The starting design is an 84-residue minibinder that lies along an exposed strand of a pentapeptide repeat-containing protein from Geobacter metallireducens.

Target: MGQFSIAVDSEGAYIHHSRFNGANFTGADMKKVNIEKGNFTDANLTNASFTGAKLRYATFKGAVLKGADFSFADLSYTDLSSLDLGGANFRGANLEGTTLTGATFNRADFRGADLTRSRYGVTTVYDSSSSRLVEDFAPVTCAELQDAGATIDSTTKCVKGH

Starting binder: MSKDDIKYVYIEAKLKGEENVIELRLNMPKGTTQKDIVKWAKNFFSKGWKGALDGGKVEYLKIATSDESDESLKDAEITTYIFN

Co-folded model of the target and the binder:
């Protein structure tokens, strides 16, 4: 016996802070890992699998996501702004509340993904108390994803009233 | 897990062939030994970095622990484990 006296893989070990700055995840198998609030700044995630991973509140500033597989991952409330998401797989992923401002989507797969409450567009609303226009975020629309070359379907949760 | 049942753990890992270190701060069961932490870390990296240049082999681990708090890790003694 002797195996797993430590509850490895989350049951007894809880990673609450992590720094993967500049780390090479090329081809890595990170399925179902729990790395919430992980810092992947400048990480190379090319062809890595994060299928089913828990990655809430993680940051990916400057990361390379080419061919990365985030299917069924929980990426809610992550910051994906200004990233090239092209070619990444987000099928079934939870992307609720993600920041997507300035991101590009060509050939990214969002079938079944939840993009509700995303922060993509910048809209202007009138604030009567200050008599000024103020900026606010708008969630990404299904039309915007399609126009950017992403793959979506009827199961993708994006704004549809265009 | 209550605070009375937590060992606070810091791990710095250098993977063979990689330029940058990886830093983790974790909560583990209070009975966790240094040997347990080393085994956990090697397994974590070997499973995750199969596509890395050297298959996720760890060059060294720097480990600190505290039974008091995550904040006290900064003052804890660091133990270094080197692997060939």
């Amino acid at each position: 016996m002797g195996q797993f006296s430590i509850a490895v893989d989350s049951e007894g070990a809880y990673i609450h802070h992590s720094r993967f700055n500049g780390a090479n995840f090329t081809g890595a198998d990170m399925k179902k890992v729990n790395i919430e609030k992980g810092n992947f700044t400048d990480a190379n995630l090319t062809n890595a699998s994060f299928t089913g991973a828990k990655l809430r509140y993680a940051t990916f500033k400057g990361a390379v996501l080419k061919g990365a597989d985030f299917s069924f991952a929980d990426l809610s409330y992550t910051d994906l702004s200004s990233l090239d998401l092209g070619g990444a797989n987000f099928r079934g992923a939870n992307l609720e509340g993600t920041t997507l401002t300035g991101a590009t989507f060509n050939r990214a797969d969002f079938r079944g993904a939840d993009l509700t409450r995303s922060r993509y567009g910048v809209t202007t609303v009138y604030d009567s108390s200050s008599s000024r226009l103020v900026e606010d975020f708008a969630p990404v629309t299904c039309a915007e994803l399609q126009d950017a070359g992403a793959t979506i379907d009827s199961t993708t949760k994006c704004v549809k009233g265009h | 897990m209550s605070k009375d049942d937590i060992k606070y753990v810091y791990i710095e890992a250098k993977l063979k062939g990689e330029e940058n270190v990886i830093e983790l701060r974790l909560n583990m069961p209070k009975g966790t030994t240094q040997k347990d932490i080393v085994k956990w870390a090697k397994n974590f990296f070997s499973k995750g970095w199969k596509g890395a240049l050297d298959g996720g082999k760890v060059e060294y681990l720097k480990i600190a622990t505290s039974d008091e708090s995550d904040e006290s890790l900064k003052d804890a003694e660091i133990t270094t484990y080197i692997f060939n």

The binder's second strand pairs backbone to backbone with the target between Y14 and R19. Its first helix lays W40 and F44 over target I15, and W49 against target F20, F25 and M30. All structures and binding outcomes here are computed, with no experiment behind them. Each variant is compared with the parent, meaning the best design so far, and substitutions are always in the binder.

## Variant 1: E23→N/K47→S

Binder E23 forms a salt bridge and a backbone hydrogen bond with target R19, while K47 only grazes target D29. Swap in this pair and the binder is predicted to bind much like the parent, which stays. N23 loses the salt bridge but still pairs with and leans on R19, suggesting that the charge is dispensable.

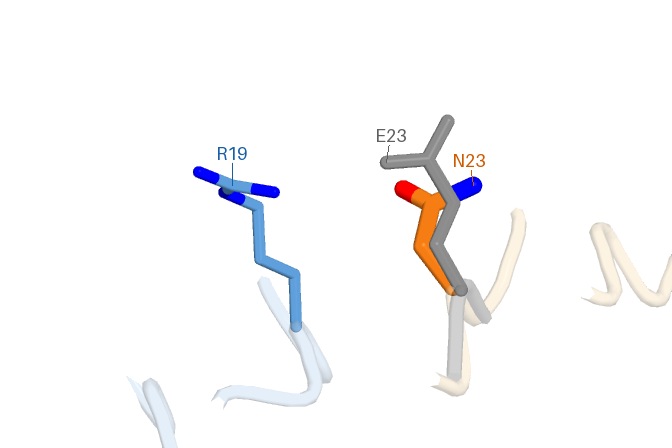
E23→N beside target R19, with the old side chain gray, the new one orange and target residues blue. Throughout, dashed lines are the polar contacts of just the one model drawn; a bond that most other predictions lack is treated as absent in the text.

## Variant 2: F44→L

F44, on the first helix, rests against target I15. The modelled interface after F44→L is plausibly less stable, so F44 stays. No reliable pose emerges, but leucine may be too small to cover this hydrophobic patch as the ring does.

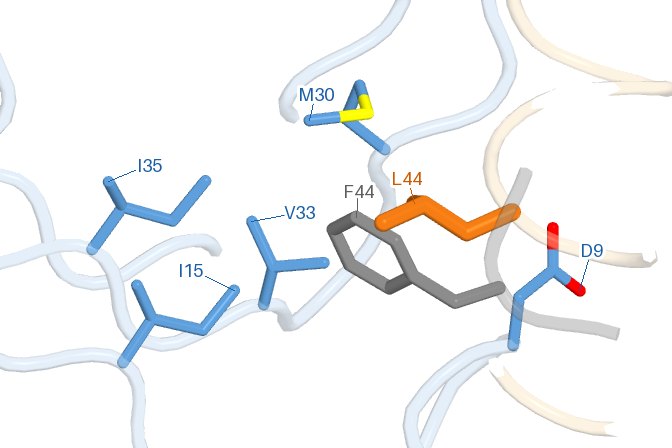
F44→L with target I15, M30 and V33.

## Variant 3: L26→A/G48→N/W49→F

L26 touches target I15, G48 makes a backbone hydrogen bond with target D29, and W49 adds a bond to target N24 to its hydrophobic contacts. My read of the prediction: probably no real difference, so the parent stays.

A26 still reaches I15, N48 trades the D29 bond for contact with target M30, and F49 retains only target F25 and M30. Binder E18 picks up the N24 backbone. Gains and losses may be cancelling.

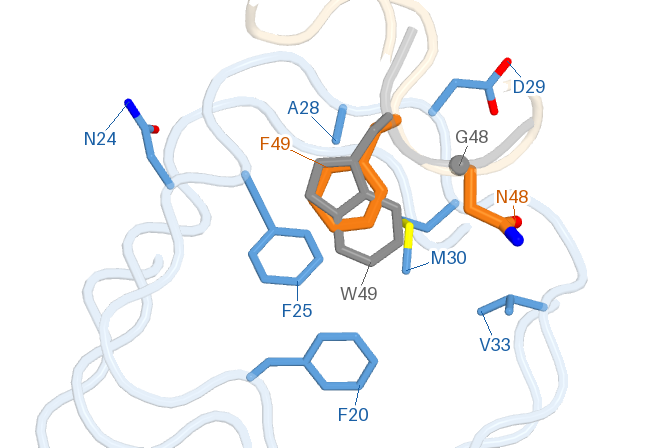
G48→N/W49→F with target F20, N24, F25, D29 and M30.

## Variant 4: M1→L/V21→F/D70→E

Loop residues M1 and V21 brush target G12 and R19 respectively, and D70, on the second helix, hydrogen-bonds to target H16. Were the binder to take on all three substitutions, the expected result would be better binding. This becomes the parent.

L1 settles against G12, F21 has no lasting contact, and E70 nearly lets go of H16, which binder R25 now leans on. F44 also reaches target F4. The gain can't be assigned to any one substitution.

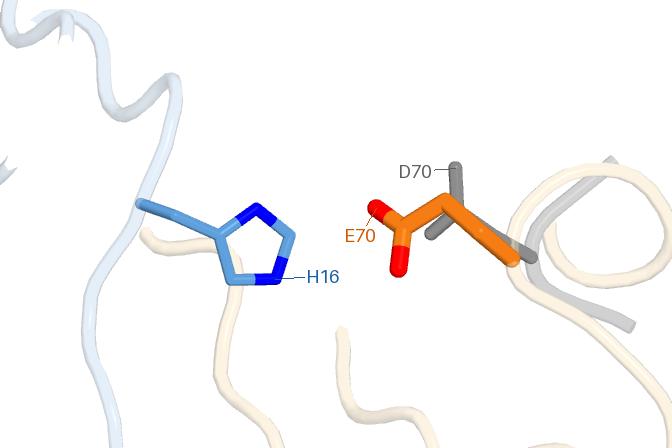
D70→E beside target H16.

## Variant 5: L26→D

L26 projects from the pairing strand onto target I15. Once L26→D is made, the binder is predicted to grip far more loosely than the parent, which is kept. There is no dependable pose. The likely cost is burying a carboxylate against a hydrophobic side chain, a problem alanine didn't present.

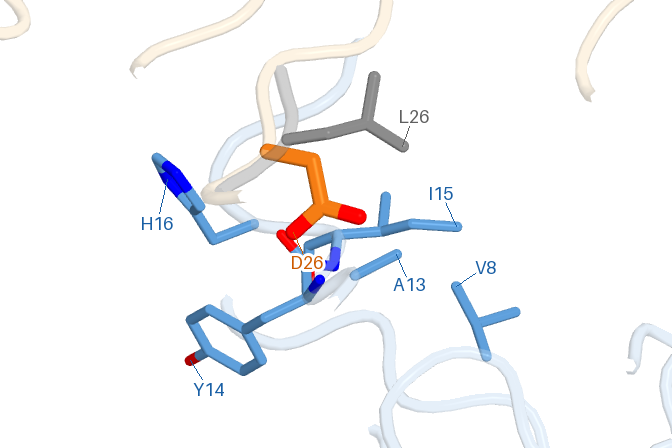
L26→D laid onto the parent's pose, near target A13, Y14 and I15.

## Variant 6: R25→H/N27→Q/K39→E

R25 pairs with the backbone of target H16. N27 pairs with target Y14 and hydrogen-bonds to H16, while K39 has no regular partner. Swap in these three and the model gives a weaker binder, so they are dropped.

H25 preserves its pairing, but Q27 merely rests on Y14. The pose shifts, and binder M28 and P29 leave target A13 and G12. Fraying at this end of the strand could explain the loss.

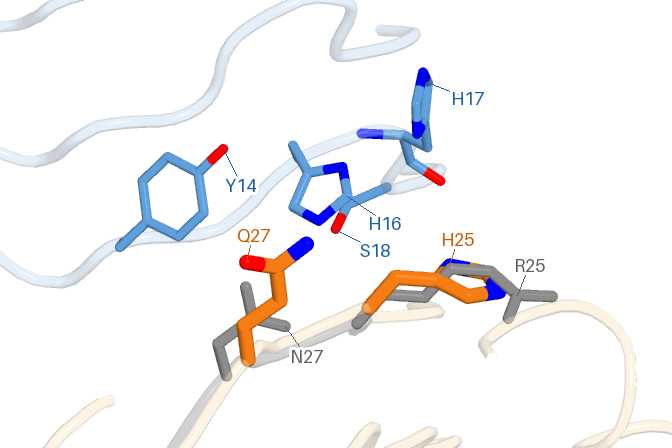
R25→H/N27→Q with target Y14, H16, H17 and S18.

## Variant 7: E23→K/F44→Y/K47→L

E23 bridges to target R19, F44 now contacts target F4, I15 and M30, and K47 also touches F4. The computed interface after these substitutions is plausibly far less stable, and the parent stands. No convincing pose is found. A buried tyrosine hydroxyl is one suspect, and lysine facing arginine another, but this variant can't separate them.

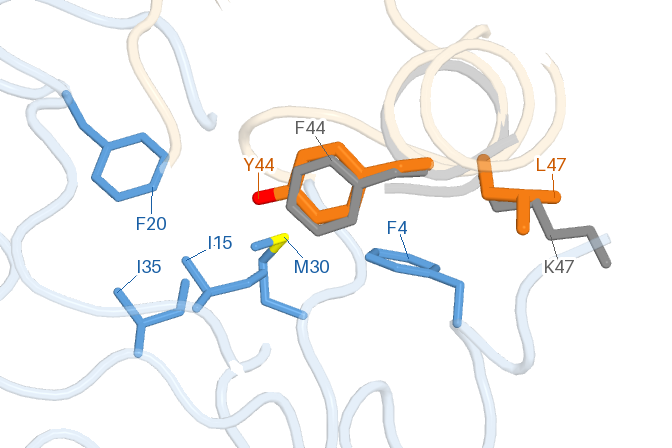
F44→Y/K47→L laid onto the parent's pose, near target F4, I15 and M30.

## Variant 8: N27→Y

N27 lies against target Y14, pairs with its backbone and hydrogen-bonds to target H16. Here's my read on the model: probably a gain in affinity, and Y27 is carried forward.

Tyrosine keeps the pairing and spreads its ring across target I6, Y14 and H16. The pose shifts, letting binder L1 bond to the backbone of target I6 and touch target V8. Recruiting the target's N-terminal loop plausibly outweighs the lost H16 bond.

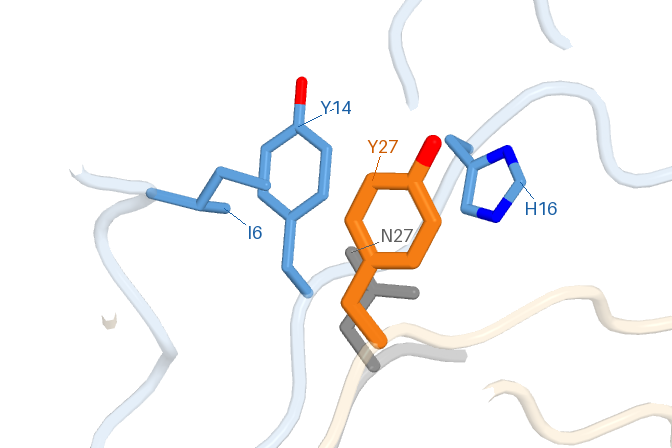
N27→Y with target I6, Y14 and H16.

## Variant 9: W40→R

W40 covers target E11, A13 and I15 from the first helix. Were the binder to take on W40→R, the predicted result would be a large loss of binding, so W40 stays.

Arginine finds a salt bridge to target D9, but the pose moves and binder L1 and Y27 lose their backbone bonds. An ion pair seems a poor exchange for the broad indole surface.

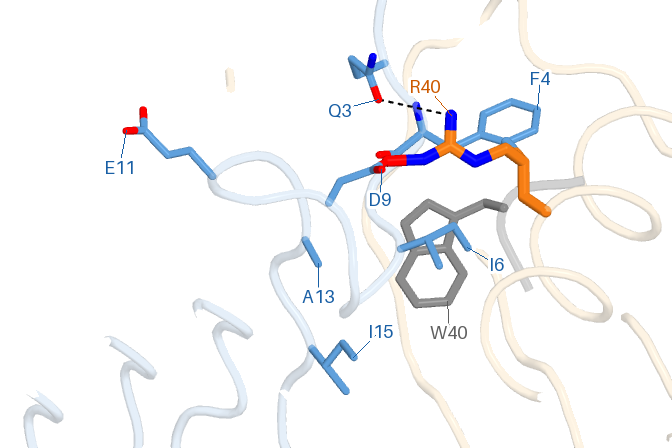
W40→R with target D9, E11, A13 and I15.

## Variant 10: E23→A/L26→W/E70→K

E23 engages target R19, L26 sits on target I15, and E70 skims target H16. Once these substitutions are made, the expected grip is much looser, and they are discarded. The binder has no well-defined placement. Tryptophan may overcrowd the space beside I15, though the charge changes could contribute.

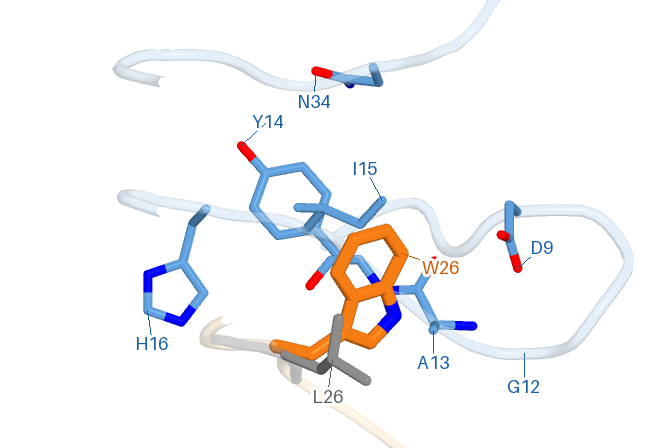
L26→W laid onto the parent's pose, near target A13, Y14, I15 and H16.

## Variant 11: W40→L

The parent's W40 lies across target E11, A13 and I15. Swap in leucine and the prediction is a much weaker binder, leaving the parent in place. L40 touches target V8 instead, and binder L1 loses its hold on target I6 and V8. Hydrophobicity alone apparently can't replace tryptophan's size and shape.

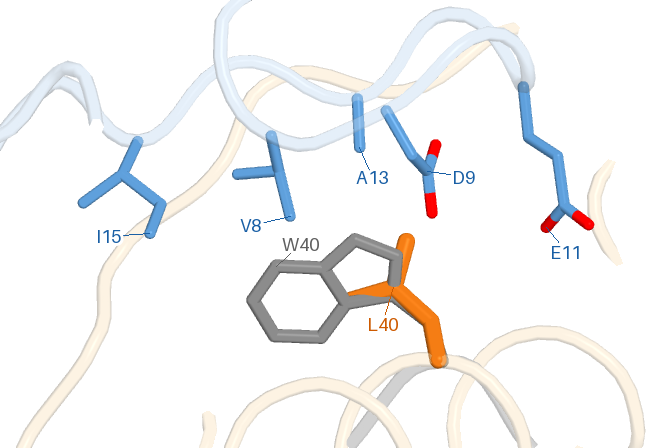
W40→L with target V8, E11, A13 and I15.

## Variant 12: E23→D

E23 holds target R19 through both backbone and side chain. The modelled interface after E23→D is plausibly less stable, so glutamate remains. Aspartate keeps the same interactions, salt bridge included, while binder R25 moves a backbone bond from target S18 to H17. The contacts don't really explain this loss.

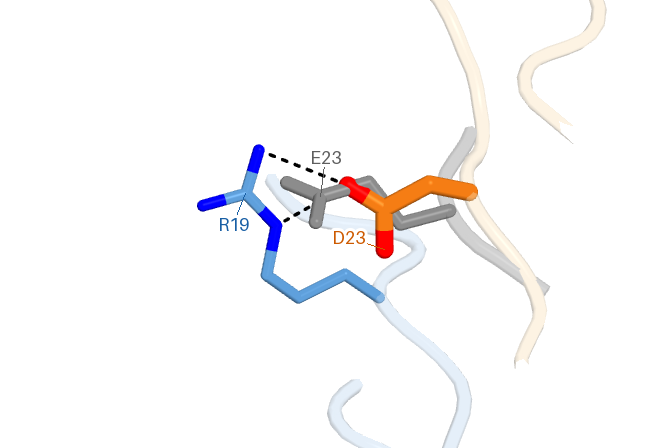
E23→D beside target R19.

## Variant 13: L1→M/Y27→N/W40→F

L1 holds target I6 and V8, Y27 spans target I6, Y14 and H16, and W40 covers the patch around target A13. My read of this prediction: probably a large loss in affinity, and nothing is kept.

M1 disengages, N27 returns to its original hydrogen bonds, and F40 hardly reaches the patch. Two substitutions undo earlier changes, so the smaller ring can't take all the blame.

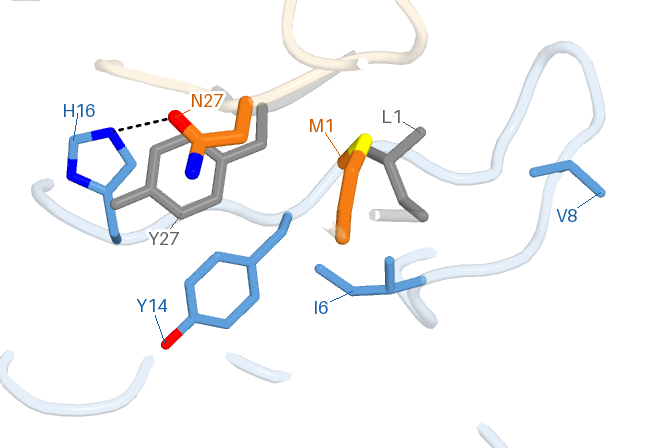
L1→M/Y27→N with target I6, V8, Y14 and H16.

## Variant 14: G48→H

G48, on the first helix, offers only a backbone hydrogen bond to target D29. Were the binder to take on G48→H, the computed result would be improved binding. It becomes the parent.

Histidine keeps that bond, adds another to the D29 backbone and nestles against target M30 and V33, although binder F44 leaves M30. It likely fills space that glycine left empty.

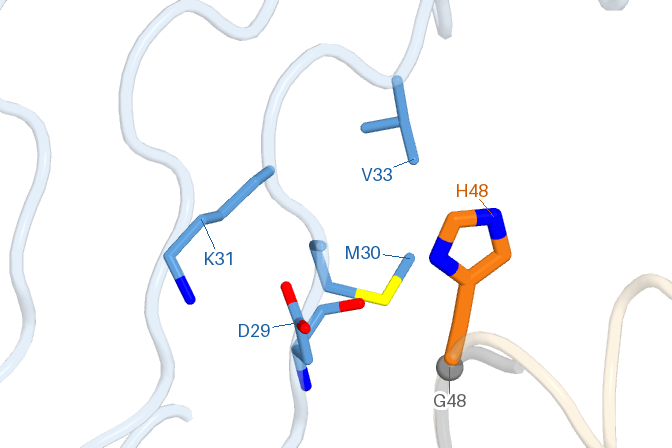
G48→H with target D29, M30, K31 and V33.

## Variant 15: E18→Q/A52→V

Both positions are in loops: E18 hydrogen-bonds to target N24, and A52 makes no consistent contact. Once both substitutions are made, the binder is predicted to grip more tightly, and both carry forward.

Q18 bonds to the N24 backbone and V52 reaches target A28. Binder W49 regains target F20, and binder N20 switches from target G22 to N21. Valine's extra nonpolar surface may help, but neither change is tested alone.

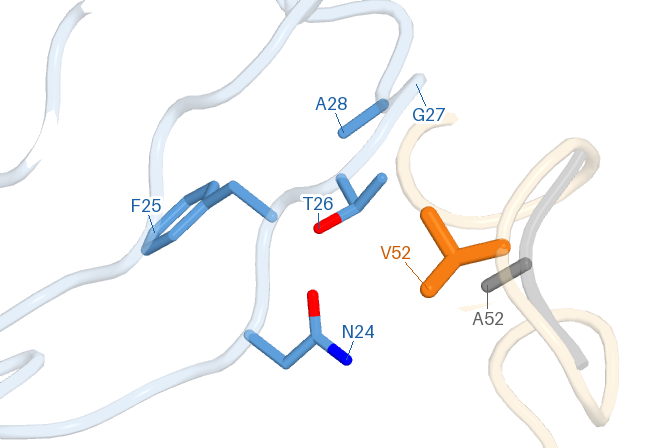
A52→V beside the target loop from N24 to A28.

## Variant 16: K3→E

K3 lies against target F4 and pairs with its backbone. Swap in K3→E and modelled binding ends up about level with the parent, which stays. E3 loses the hydrogen bond but still touches F4, so neither that bond nor the charge seems decisive.

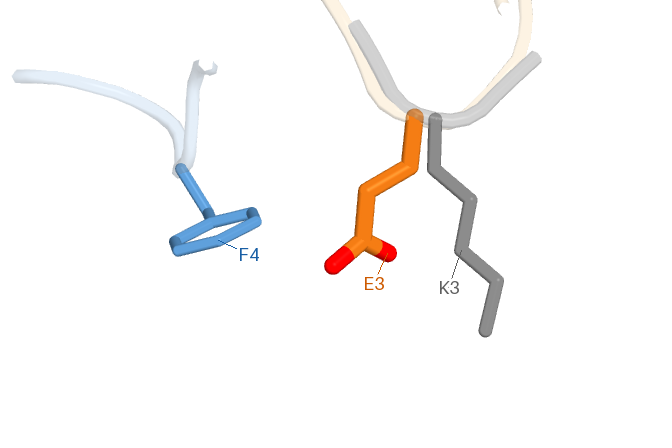
K3→E beside target F4.

## Variant 17: L1→V/E23→K

L1 contacts target I6 and V8, and E23 has its salt bridge to target R19. The predicted interface after this pair is plausibly as stable as before, so the parent is unchanged.

V1 keeps the backbone bond to target I6 and the V8 contact, while K23 keeps only backbone pairing. Tolerance of this charge reversal suggests that lysine alone doesn't account for variant 7.

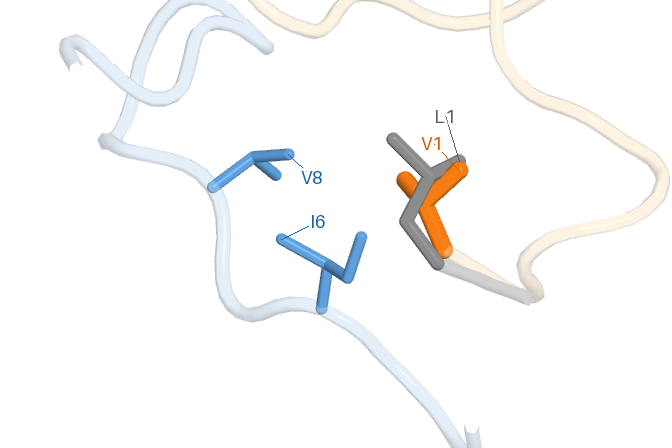
L1→V with target I6 and V8.

## Variant 18: N20→K/L24→Q/F44→L

N20 bonds to the backbone of target N21, L24 rests on target F20, and F44 on target I15. My read of the model: probably a large drop in affinity, so the parent stays.

K20 and Q24 make only glancing contacts, and L44 moves to target V8. F44→L was already unfavorable alone in an earlier parent, and polar glutamine beside F20 may add to the cost.

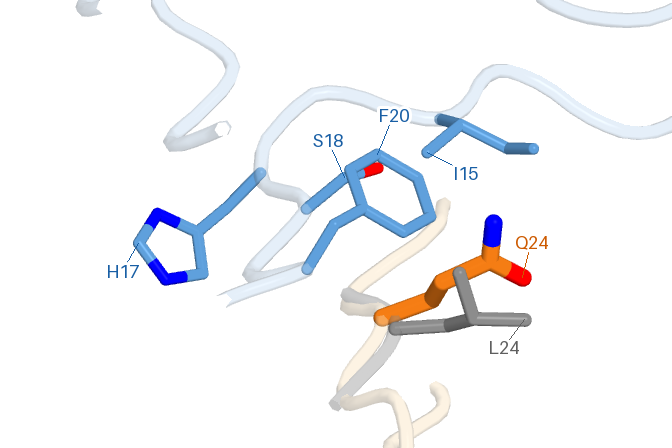
L24→Q with target I15, H17, S18 and F20.

## The resulting design

The best design is variant 15, predicted to bind far better than the start. It carries M1→L/E18→Q/V21→F/N27→Y/G48→H/A52→V/D70→E.

Final sequence: LSKDDIKYVYIEAKLKGQENFIELRLYMPKGTTQKDIVKWAKNFFSKHWKGVLDGGKVEYLKIATSDESEESLKDAEITTYIFN

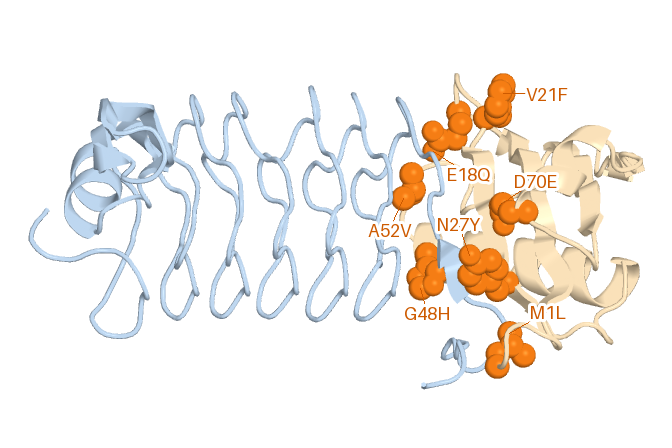
The final complex, with the target pale blue, the binder pale orange and side chains that differ from the start as orange spheres.

## What this target wants

The predictions favor a binder strand whose positions 23, 25 and 27 pair with the backbone of target R19, H16 and Y14, backed by hydrophobic cover for target I15 and F20. In the binder, that means tryptophan at 40, phenylalanine at 44, modest nonpolar side chains at 24 and 26, and an aromatic at 49.

At the edges, they favor tyrosine at 27, reaching target I6, and histidine at 48, reaching target M30 and V33. Each helps as a single substitution. Aliphatic residues at binder 1 and 52 look useful, though they arrive only alongside other changes.

Charge at binder 3 and 23 appears to matter little, although aspartate at 23 fares worse. The predictions argue against putting charge beside target I15 or replacing the aromatics at 40 and 44 with leucine. Less certainly, they also warn against bulk at 26, polarity at 24 and breaking the backbone pairing at 27.